# Reshaping an antibody Fv against a colicin D immunity domain protein

The target was a colicin D immunity protein domain-containing protein from Komagataeibacter xylinus.

Target sequence: MTDFPRGRNIPKQMIALCHDRLNAKVSPGTFADHYISLWKSARDNGDFSLNHQDRTILRAFDEIFTASDSYEPIKKDRDEYTIGETELDAVINRALTVIKKSGSGWQ

Starting Fv: VH: DVKLQESGGGSVKLGGSLKLSCVVSGFSFSDYIMSWVRQTPEKRLELVAVIRLEGSETYYPDNVKGRFTISRDNAENTLYLQMSSLKSEDTALYYCARIIRPGKRINYWGQGTSVTVSS VL: DIQLTQSPASLAVSLGQRATISCRASQSLSWFGRNALHWYQHKPGQPPKLLIKYASSLASGVPARFSGSGSGTDFTLNIHPVEEEDTATYYCQHGLDYLLTFGGGTKLEIK

Here is the predicted structure of the unmutated complex.
């Protein structure tokens, strides 16, 4: 009868979180932490088991994950493996553009 | 300057309880993942607990899970470790430590607070 | 649970010579093109100090005589030339997930 939880769409939550970040509704640090959690949940639930024709979309989600994991809020602690707020937001915006252009319906 | 100052260590009996505190300054505490790491008398370093930004997600290794609770007060810039059901193997120097999210490495440690569990 | 095995447990090296310390992980620490393996120096009476990040990158203020190498499961810390102030215990640590683990430590003595 209820084989799947209703209203559960982790990729849509990830996109909503991205919009919240770009609208400054969530700090970059809080965004990074929540996005990483959602990304791992999506992979564990098989939500990224879209057919292989959507690899561009999966890459876009992965790029946001990599940027989130690389985010360092303190400038003096940054190095060649870290990024700041400006680059994080640029990655998010670029990835959302790719997702929107693909016609995935997750906008 | 980043500063991590632990307190609350001491001697406690087997099965007893103790609460450690770590007051931090020099960084935006609410933006960072925090942890407790201990050094045993055998000079081993062991993670004890991790707490994420909002305090809603915590991680414990099996040997302390259910006995230890990490918490944070972002308004007071203070990290806590509530320890209960203490065992002799919990005897250690307890460090407050800041985790840098990329690669999950520790770039700042406190001086540590000593906990001795005796019968 | 990711286990890190360091060898040797202790090592005595002549001043000016090379110290080599090994760390082996129970599973690959490679993650998005990086190795989540870090090295710490711990001197008595001081907190541990980050020495090498991401297997091979020096932390700020660390002298060039320290170097790290390796990938996947096998990692090495090298100290060359060894100086008297290098007397310490050295630990590797993985950061693949939040259940961080450390190697058992290697005590370096200068003979």
């Amino acid at each position: 009868m209820t084989d799947f939880p209703r209203g559960r769409n982790i990729p849509k939550q990830m996109i909503a979180l991205c919009h919240d970040r770009l609208n400054a509704k969530v700090s970059p640090g809080t965004f990074a932490d929540h996005y990483i959690s959602l990304w791992k949940s999506a992979r564990d639930n098989g939500d990224f088991s879209l057919n292989h024709q959507d690899r561009t979309i999966l890459r876009a989600f992965d790029e946001i994950f990599t940027a989130s994991d690389s985010y360092e809020p303190i400038k003096k602690d940054r190095d060649e493996y870290t990024i700041g707020e400006t680059e994080l937001d640029a990655v998010i915006n670029r990835a959302l553009t790719v997702i929107k252009k693909s016609g995935s319906g997750w906008q | 300057d980043v500063k991590l100052q632990e307190s609350g260590g001491g001697s406690v009996k087997l099965g007893g309880s103790l609460k450690l505190s770590c007051v931090v300054s020099g960084f935006s505490f609410s933006d960072y993942i925090m942890s407790w790491v201990r050094q045993t008398p055998e000079k081993r370093l062991e993670l004890v607990a991790v707490i994420r930004l909002e305090g809603s997600e915590t991680y414990y290794p099996d040997n302390v899970k259910g006995r230890f609770t990490i918490s944070r007060d972002n308004a007071e810039n203070t990290l806590y470790l509530q320890m209960s059901s203490l065992k002799s193997e919990d005897t250690a120097l307890y460090y407050c430590a800041r985790i840098i999210r990329p690669g999950k490495r520790i770039n700042y440690w406190g001086q540590g607070t000593s906990v001795t569990v005796s019968s | 649970d990711i286990q890190l095995t360091q060898s040797p447990a202790s090592l005595a090296v002549s001043l000016g010579q090379r110290a080599t310390i090994s760390c082996r992980a129970s599973q690959s620490l490679s993650w998005f093109g990086r190795n989540a393996l870090h090295w710490y120096q711990h001197k008595p009476g001081q907190p541990p100090k980050l020495l090498i990040k991401y297997a091979s990158s020096l932390a700020s203020g660390v002298p060039a005589r320290f170097s790290g190498s390796g990938s996947g499961t096998d990692f090495t810390l090298n100290i060359h030339p060894v100086e008297e102030e290098d007397t310490a215990t050295y630990y590797c640590q993985h950061g693949l997930d939040y259940l961080l683990t450390f190697g058992g430590g290697t005590k370096l003595e200068i003979k």

The site spanned helical residues between Gly29 and Lys40 and a largely acidic stretch from Asp62 to Thr82, where Phe65, Pro73, Ile74 and Tyr81 lay among the carboxylates. Nothing was measured: every structure and outcome here was computed.

Binder residues carry VH or VL, and unlabelled residues belong to the target. Numbering runs sequentially along each chain, without an antibody scheme.

## VH I100L

The first candidate exchanged VH Ile100 in CDR-H3 for its isomer. The starting Fv could not be placed reliably on the target, so the isoleucine had no known partners. In the prediction, the mutant honestly looked like a wash, and it was set aside. Its placement was still uncertain, leaving no contacts to interpret.

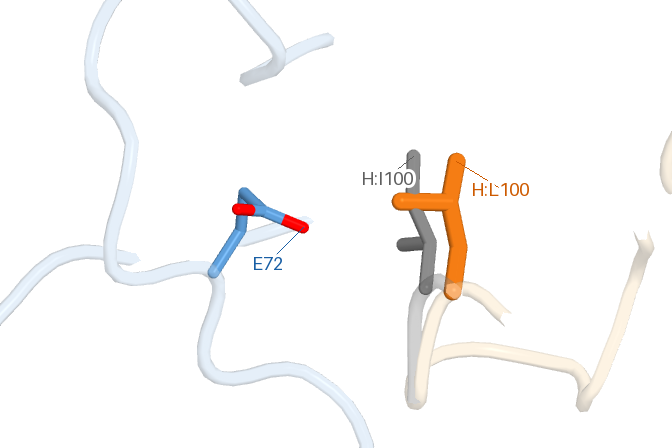
VH I100L near target Glu72, with the old side chain gray, the new one orange and the target blue. Each close-up shows one of several predicted models, with close polar atoms joined by dashes; some don't hold up in repeat predictions, and the text doesn't count them.

## VH D31Y, VH L53I and VL Y54D

These replacements removed an acid from CDR-H1, shifted a branch in CDR-H2 and added an acid to CDR-L2, all at positions without assigned partners. Under this variant, interaction was predicted to be disfavoured, and the starting Fv remained the running best. Without a dependable complex, the decline had no structural explanation.

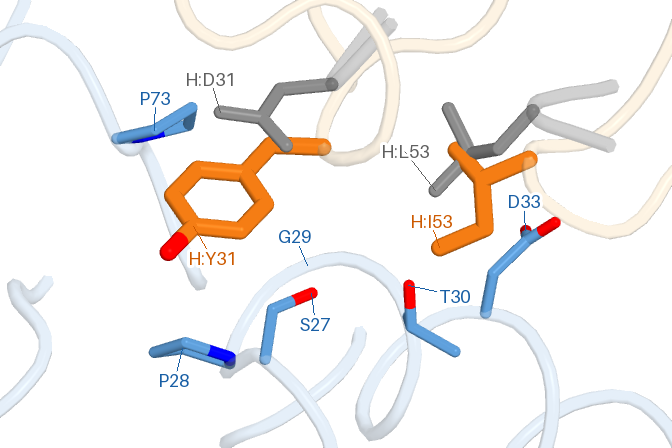
VH L53I and VH D31Y with target Ser27, Gly29, Asp33 and Pro73.

## VH I100K and VL F32K

Lysines replaced hydrophobic VH Ile100 and, in CDR-L1, VL Phe32, neither of which had defined contacts. As modelled, the pair appeared to enhance binding, and this candidate became the running best.

The Fv now took a definite position. VH Lys100 formed a salt bridge with Glu72 and a hydrogen bond to the Asp77 backbone, while VL Lys32 paired with Asp62. Charge complementarity probably supplied an anchor that neither isoleucine nor leucine could offer, although the lysines' separate shares were unknown.

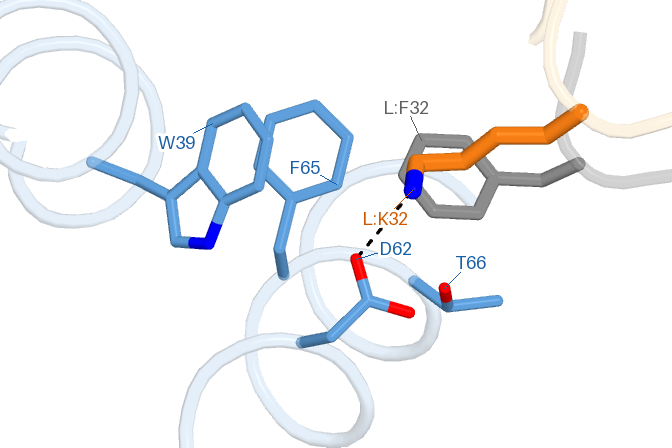
VL F32K with target Trp39, Asp62, Phe65 and Thr66.

## VH P102A

VH Pro102, in CDR-H3, rested against Ser70. When alanine was introduced into the running best, predicted binding held steady, so the proline stayed.

VH Ala102 made a main-chain hydrogen bond with the Asp69 backbone, and VH Arg101 gained one to the Gly29 backbone. Replacing proline frees an amide NH but also loosens a loop, and those effects may have cancelled.

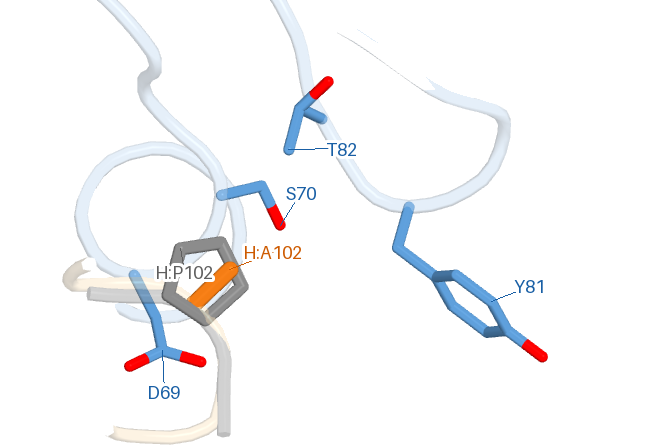
VH P102A with target Asp69, Ser70, Tyr81 and Thr82.

## VH E54S, VH P102A and VL W31F

VH Glu54 in CDR-H2 grazed Thr30 and His34, VH Pro102 lay against Ser70, and VL Trp31 in CDR-L1 leaned on Phe65. With all three replaced, the modelled complex seemed more tightly bound, and the set was carried forward.

VH Ser54 had no lasting partner, VH Ala102 again bonded to the Asp69 backbone, and VL Phe31 stayed against Phe65. Since the alanine alone had been neutral, the gain probably involved the other replacements. Shedding a negative charge near an acidic target was one plausible contribution.

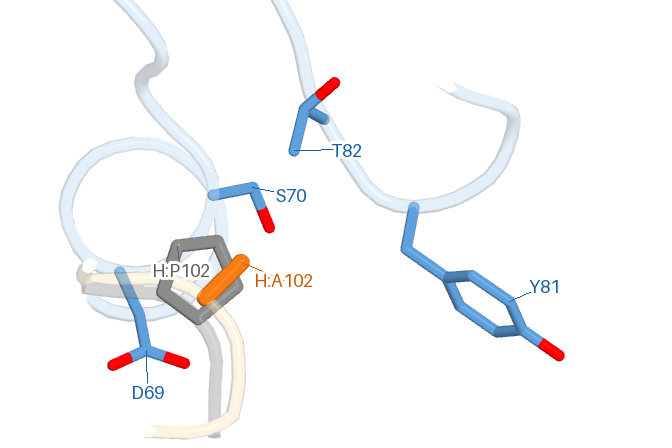
VH P102A beside target Asp69 and Ser70, with Tyr81 and Thr82 also drawn.

## VH Y32Q

VH Tyr32 in CDR-H1 lay across Glu72, Pro73 and Ile74, hydrogen-bonding to Glu72 and the Ile74 backbone. As a result of its replacement by glutamine, a great deal of predicted affinity was gained, giving a new running best.

VH Gln32 itself kept only the packing against Ile74. Elsewhere, however, VH Arg98 gained a salt bridge with Glu72, VH Lys100 gained one with Asp79, and VH Asn107 hydrogen-bonded to Asp77. For all its contacts, the tyrosine ring had probably kept CDR-H3 from settling onto these acids.

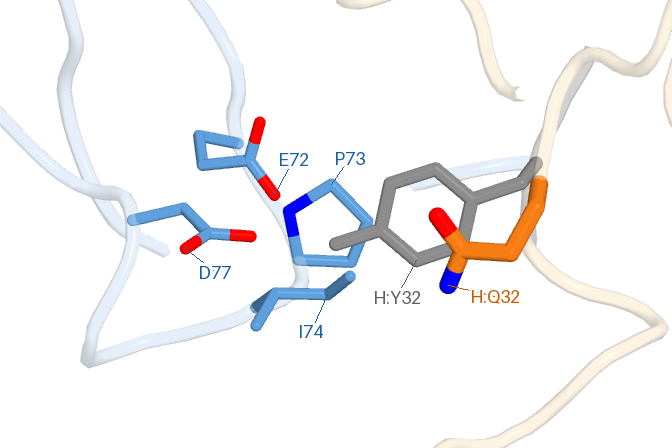
VH Y32Q with target Glu72, Pro73, Ile74 and Asp77.

## VH L53F, VH A102I and VL F31S

VH Leu53 sat against Gly29 and Asp33, VH Ala102 held the Asp69 backbone, and VL Phe31 met Phe65. The triple mutant looked like a long step backward in the prediction and was dropped.

The Fv no longer had a trustworthy placement. Added bulk at the VH positions may have crowded the interface, or serine may have left Phe65 uncovered, but no contacts were available to decide.

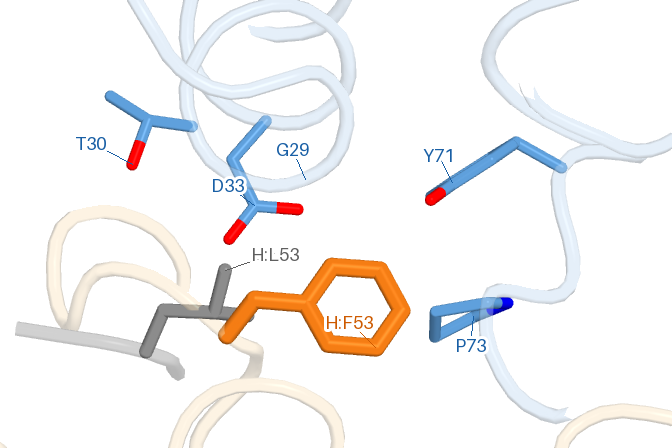
VH L53F with target Gly29, Thr30, Asp33, Tyr71 and Pro73.

## VH D31Y, VH N107G and VL R34Q

VH Asp31 touched Pro73, VH Asn107 in CDR-H3 hydrogen-bonded to Asp77, and VL Arg34 in CDR-L1 lay against Tyr81. Under this variant, interaction was expected to be disfavoured, and the running best stood.

VH Tyr31 reached Ser27 as well as Pro73, and VL Gln34 still met Tyr81. VH Gly107 let go of Asp77, though, and VH Arg101 lost its bond to the Tyr71 backbone. The missing hydrogen bonds plausibly outweighed the extra packing.

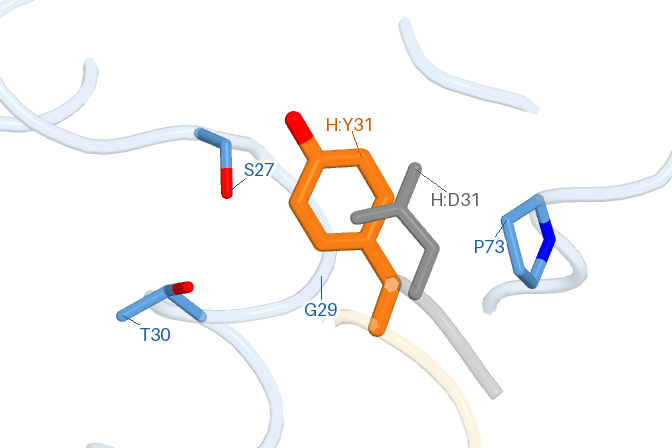
VH D31Y with target Ser27, Gly29, Thr30 and Pro73.

## VH D31A and VH K100H

VH Asp31 bordered Pro73, while VH Lys100 bridged Glu72 and Asp79 and bonded to the Asp77 backbone. What was modelled here was alanine and histidine in their places, and it appeared to impair binding severely. Neither was kept.

VH Ala31 only brushed Pro73. VH His100 touched and hydrogen-bonded to Glu72 but made no salt bridges. Shorter and mostly neutral, histidine was probably unable to span the acidic pocket, though the alanine may have contributed too.

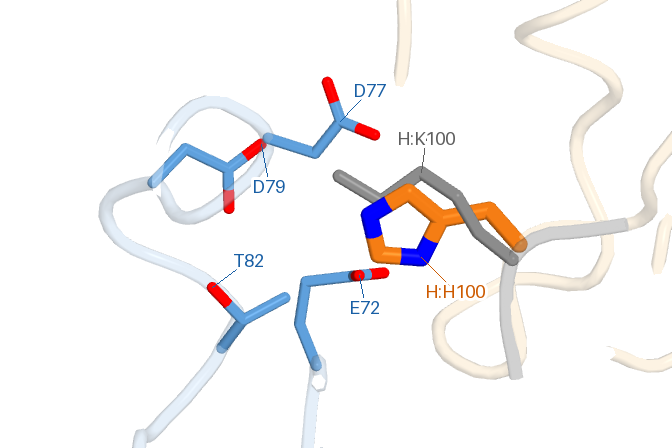
VH K100H with target Glu72, Asp77, Asp79 and Thr82.

## VH K100P, VH A102L and VL S57T

VH Lys100 occupied that same pocket, VH Ala102 bonded to Asp69, and VL Ser57 in CDR-L2 touched and hydrogen-bonded to Tyr81. When these replacements entered the running best, computed binding declined sharply, and they were discarded.

VH Pro100 scarcely reached Glu72, and VL Thr57 only skimmed Tyr81. VH Leu102 traded the backbone bond for packing against Asp69, Ser70 and Tyr81. VH Arg105 also lost its salt bridge with Asp79, and VL Lys53 lost both Glu80 and Tyr81. The charged network seemed to have unravelled, though no single replacement could be blamed.

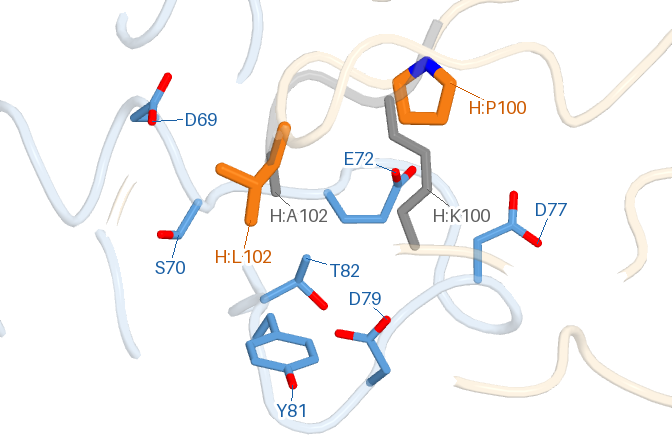
VH A102L and VH K100P with target Asp69, Ser70, Glu72, Asp79 and Tyr81.

## VH R98L and VL S57T

VH Arg98, at the base of CDR-H3, formed salt bridges with Glu72 and Asp77, and VL Ser57 engaged Tyr81. As a result of this pair of replacements, predicted affinity was lost, and the running best was unchanged.

VH Leu98 made only glancing contact with Ile74. VH Lys100 left Asp79 and the Asp77 backbone for the Asp77 carboxylate, which VH Asn107 released. Because VL Thr57 preserved the serine's contacts this time, the missing arginine was the likelier cause.

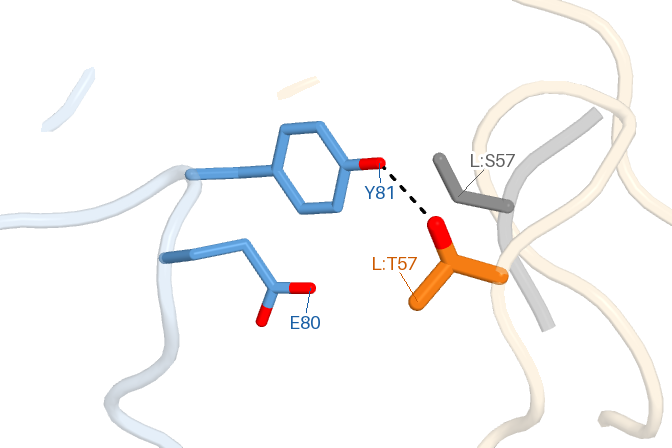
VL S57T with target Glu80 and Tyr81.

## VH L53I, VL Y54W and VL S57F

VH Leu53 contacted Gly29 and Asp33, while VL Tyr54 and VL Ser57 both met Tyr81. With these three replaced, the predicted complex seemed far more loosely bound, and the candidate was rejected.

VH Ile53 stayed on Gly29 and bonded to Asp33 through its own backbone. VL Trp54 found no consistent partner, and VL Phe57 touched Tyr81 without a hydrogen bond. The links from VH Lys100 to Asp79, VH Ala102 to Asp69 and VL Lys53 to Glu80 disappeared. Larger rings in CDR-L2 may have pushed the target loop away.

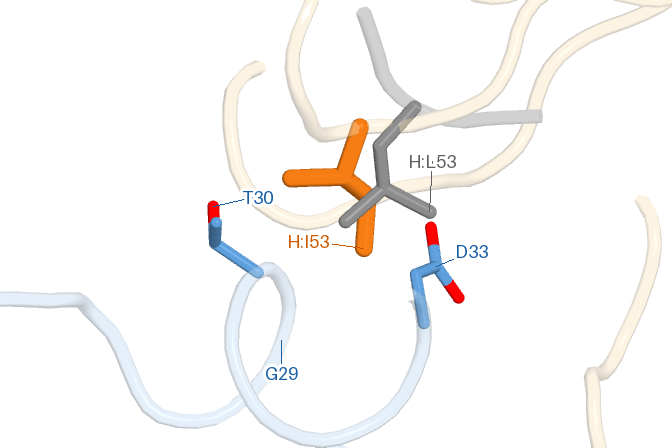
VH L53I with target Gly29, Thr30 and Asp33.

## VH Q32L, VH E57D and VL Y54F

VH Gln32 rested on Ile74, VH Glu57 in CDR-H2 hydrogen-bonded to Ser37, and VL Tyr54 lay against Tyr81. This mutant looked like an improvement in the prediction and took over as the running best.

VH Leu32 and VL Phe54 retained their predecessors' partners, whereas VH Asp57 lost Ser37. Framework residue VH Asp1 gained a salt bridge with Lys76, and VH Phe27 came against Pro73. Leucine may have suited nonpolar Ile74 better than glutamine while still avoiding tyrosine's bulk, but its effect was not isolated.

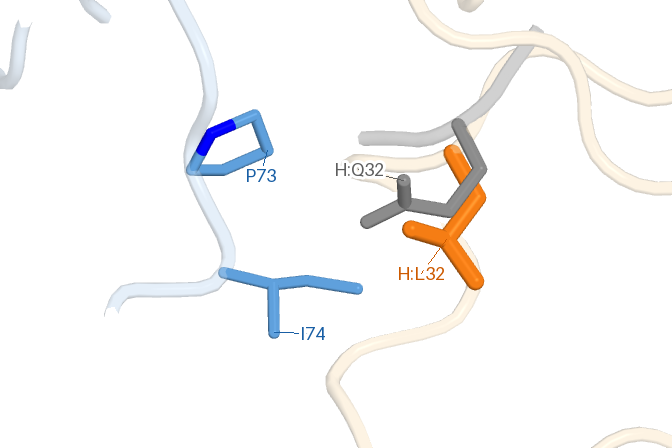
VH Q32L with target Pro73 and Ile74.

## VH I33T, VH A102L and VL K32F

VH Ile33 in CDR-H1 lightly touched Asp33, VH Ala102 held the Asp69 backbone, and VL Lys32 paired with Asp62 while lying along Phe65. Under this variant, interaction was computed to be disfavoured, so none of it was retained.

VH Thr33 had no persistent contact, and VH Leu102 again exchanged the backbone bond for packing. VL Phe32 kept Phe65 but lost Asp62, and VL Phe31 came off Phe65. VH Lys100 switched its salt bridge from Asp79 to Glu72, and VH Arg52 gained one with Asp33. Those adjustments apparently could not offset the losses at CDR-L1 and Asp69.

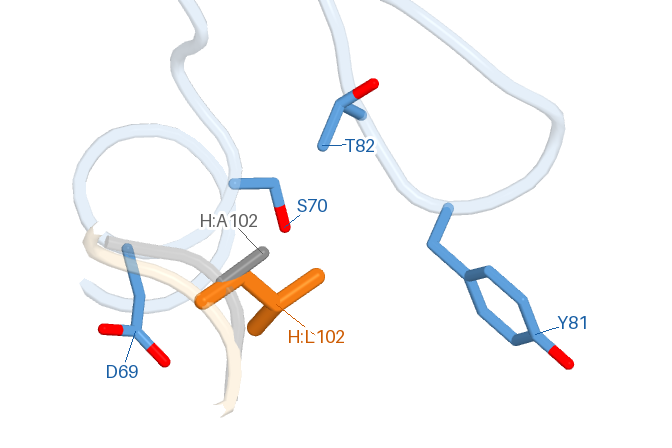
VH A102L with target Asp69, Ser70, Tyr81 and Thr82.

## VH F27G

VH Phe27 in CDR-H1 covered Pro73 and Ile74. Modelled with glycine there, binding appeared unaffected, and the phenylalanine stayed. VH Gly27 had no stable hold on the target, which suggested that the ring's packing had contributed little.

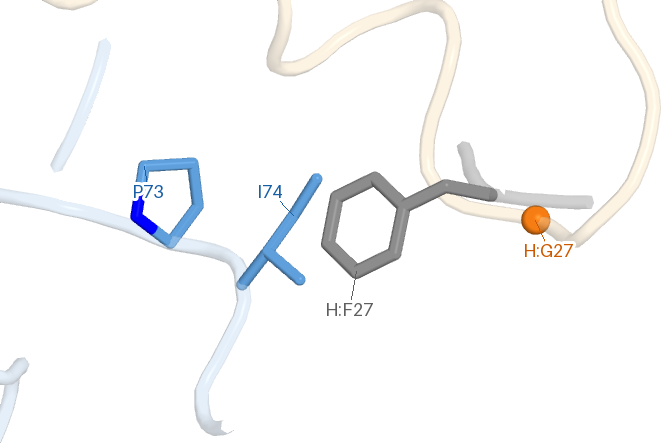
VH F27G with target Pro73 and Ile74.

## VH F27Y

This replacement added a hydroxyl to the same ring beside Pro73 and Ile74. When it was introduced, predicted binding held steady, and it was not adopted. VH Tyr27 kept the packing and added a hydrogen bond to the Pro73 backbone, perhaps merely replacing one made by water.

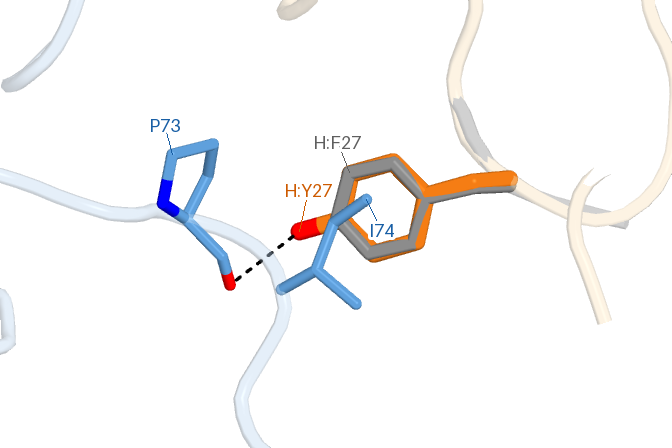
VH F27Y with target Pro73 and Ile74.

## VH F27W

Tryptophan put a broader ring where VH Phe27 met Pro73 and Ile74. With it, the modelled complex seemed about as tightly bound, and the running best stayed. VH Trp27 touched the same residues. With glycine, tyrosine and tryptophan all tolerated, the position was probably peripheral.

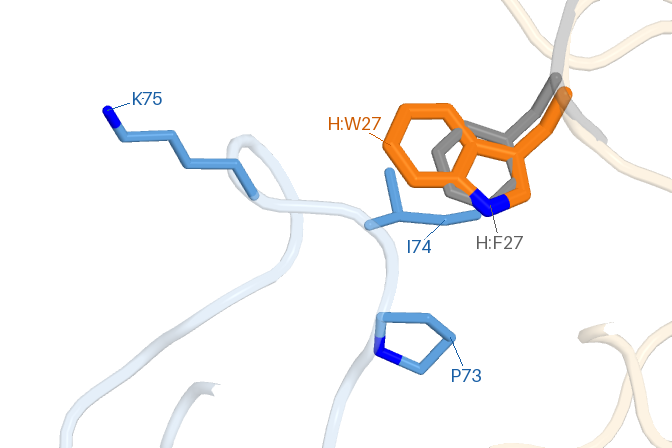
VH F27W with target Pro73, Ile74 and Lys75.

## The overall best

The best design was the candidate that added VH Q32L, VH E57D and VL Y54F. Relative to the start, it carried Y32L, E54S, E57D, I100K and P102A in VH, and W31F, F32K and Y54F in VL. It was predicted to bind far better than the starting Fv, through a confidently modelled interface.

Final Fv: VH: DVKLQESGGGSVKLGGSLKLSCVVSGFSFSDLIMSWVRQTPEKRLELVAVIRLSGSDTYYPDNVKGRFTISRDNAENTLYLQMSSLKSEDTALYYCARIKRAGKRINYWGQGTSVTVSS VL: DIQLTQSPASLAVSLGQRATISCRASQSLSFKGRNALHWYQHKPGQPPKLLIKFASSLASGVPARFSGSGSGTDFTLNIHPVEEEDTATYYCQHGLDYLLTFGGGTKLEIK

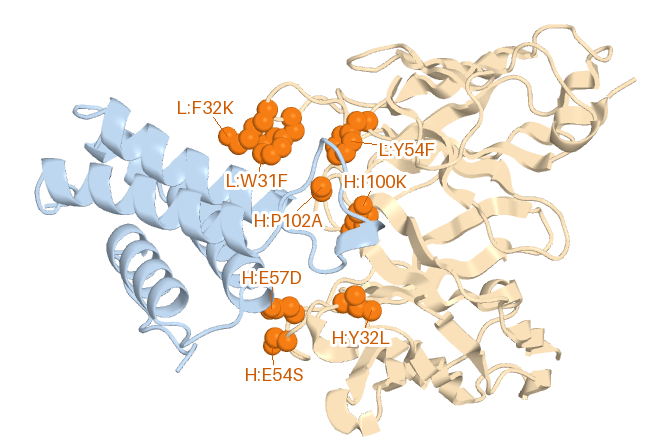
The whole final complex, with the target pale blue, the binder pale orange and side chains that differ from the start as orange spheres.

## What this target wants

The predictions favoured long, positively charged side chains facing the target's acids. CDR-H3 supplied most of them: VH Arg98, VH Lys100 and VH Arg105 around Glu72, Asp77 and Asp79, VH Arg101 at Asp33, and VH Lys104 at Asp69. VL Lys32 reached Asp62, and VL Lys53 met Asp79 and Glu80. Of these, only VH 98, VH 100 and VL 32 were varied, so the rest were implicated by contacts alone.

Around those charges, the predictions favoured moderate size: glutamine or leucine instead of tyrosine at VH 32 beside Ile74, alanine at VH 102, phenylalanine at VL 31 against Phe65, and phenylalanine at VL 54 with serine at VL 57 against Tyr81. VH 27 accepted everything tried.

They disfavoured candidates that removed the positive charge at VH 98, VH 100 or VL 32, or added bulk at VH 102 or in CDR-L2, although those replacements always came with others. An added contact seemed worth little if the charged network was disturbed along the way.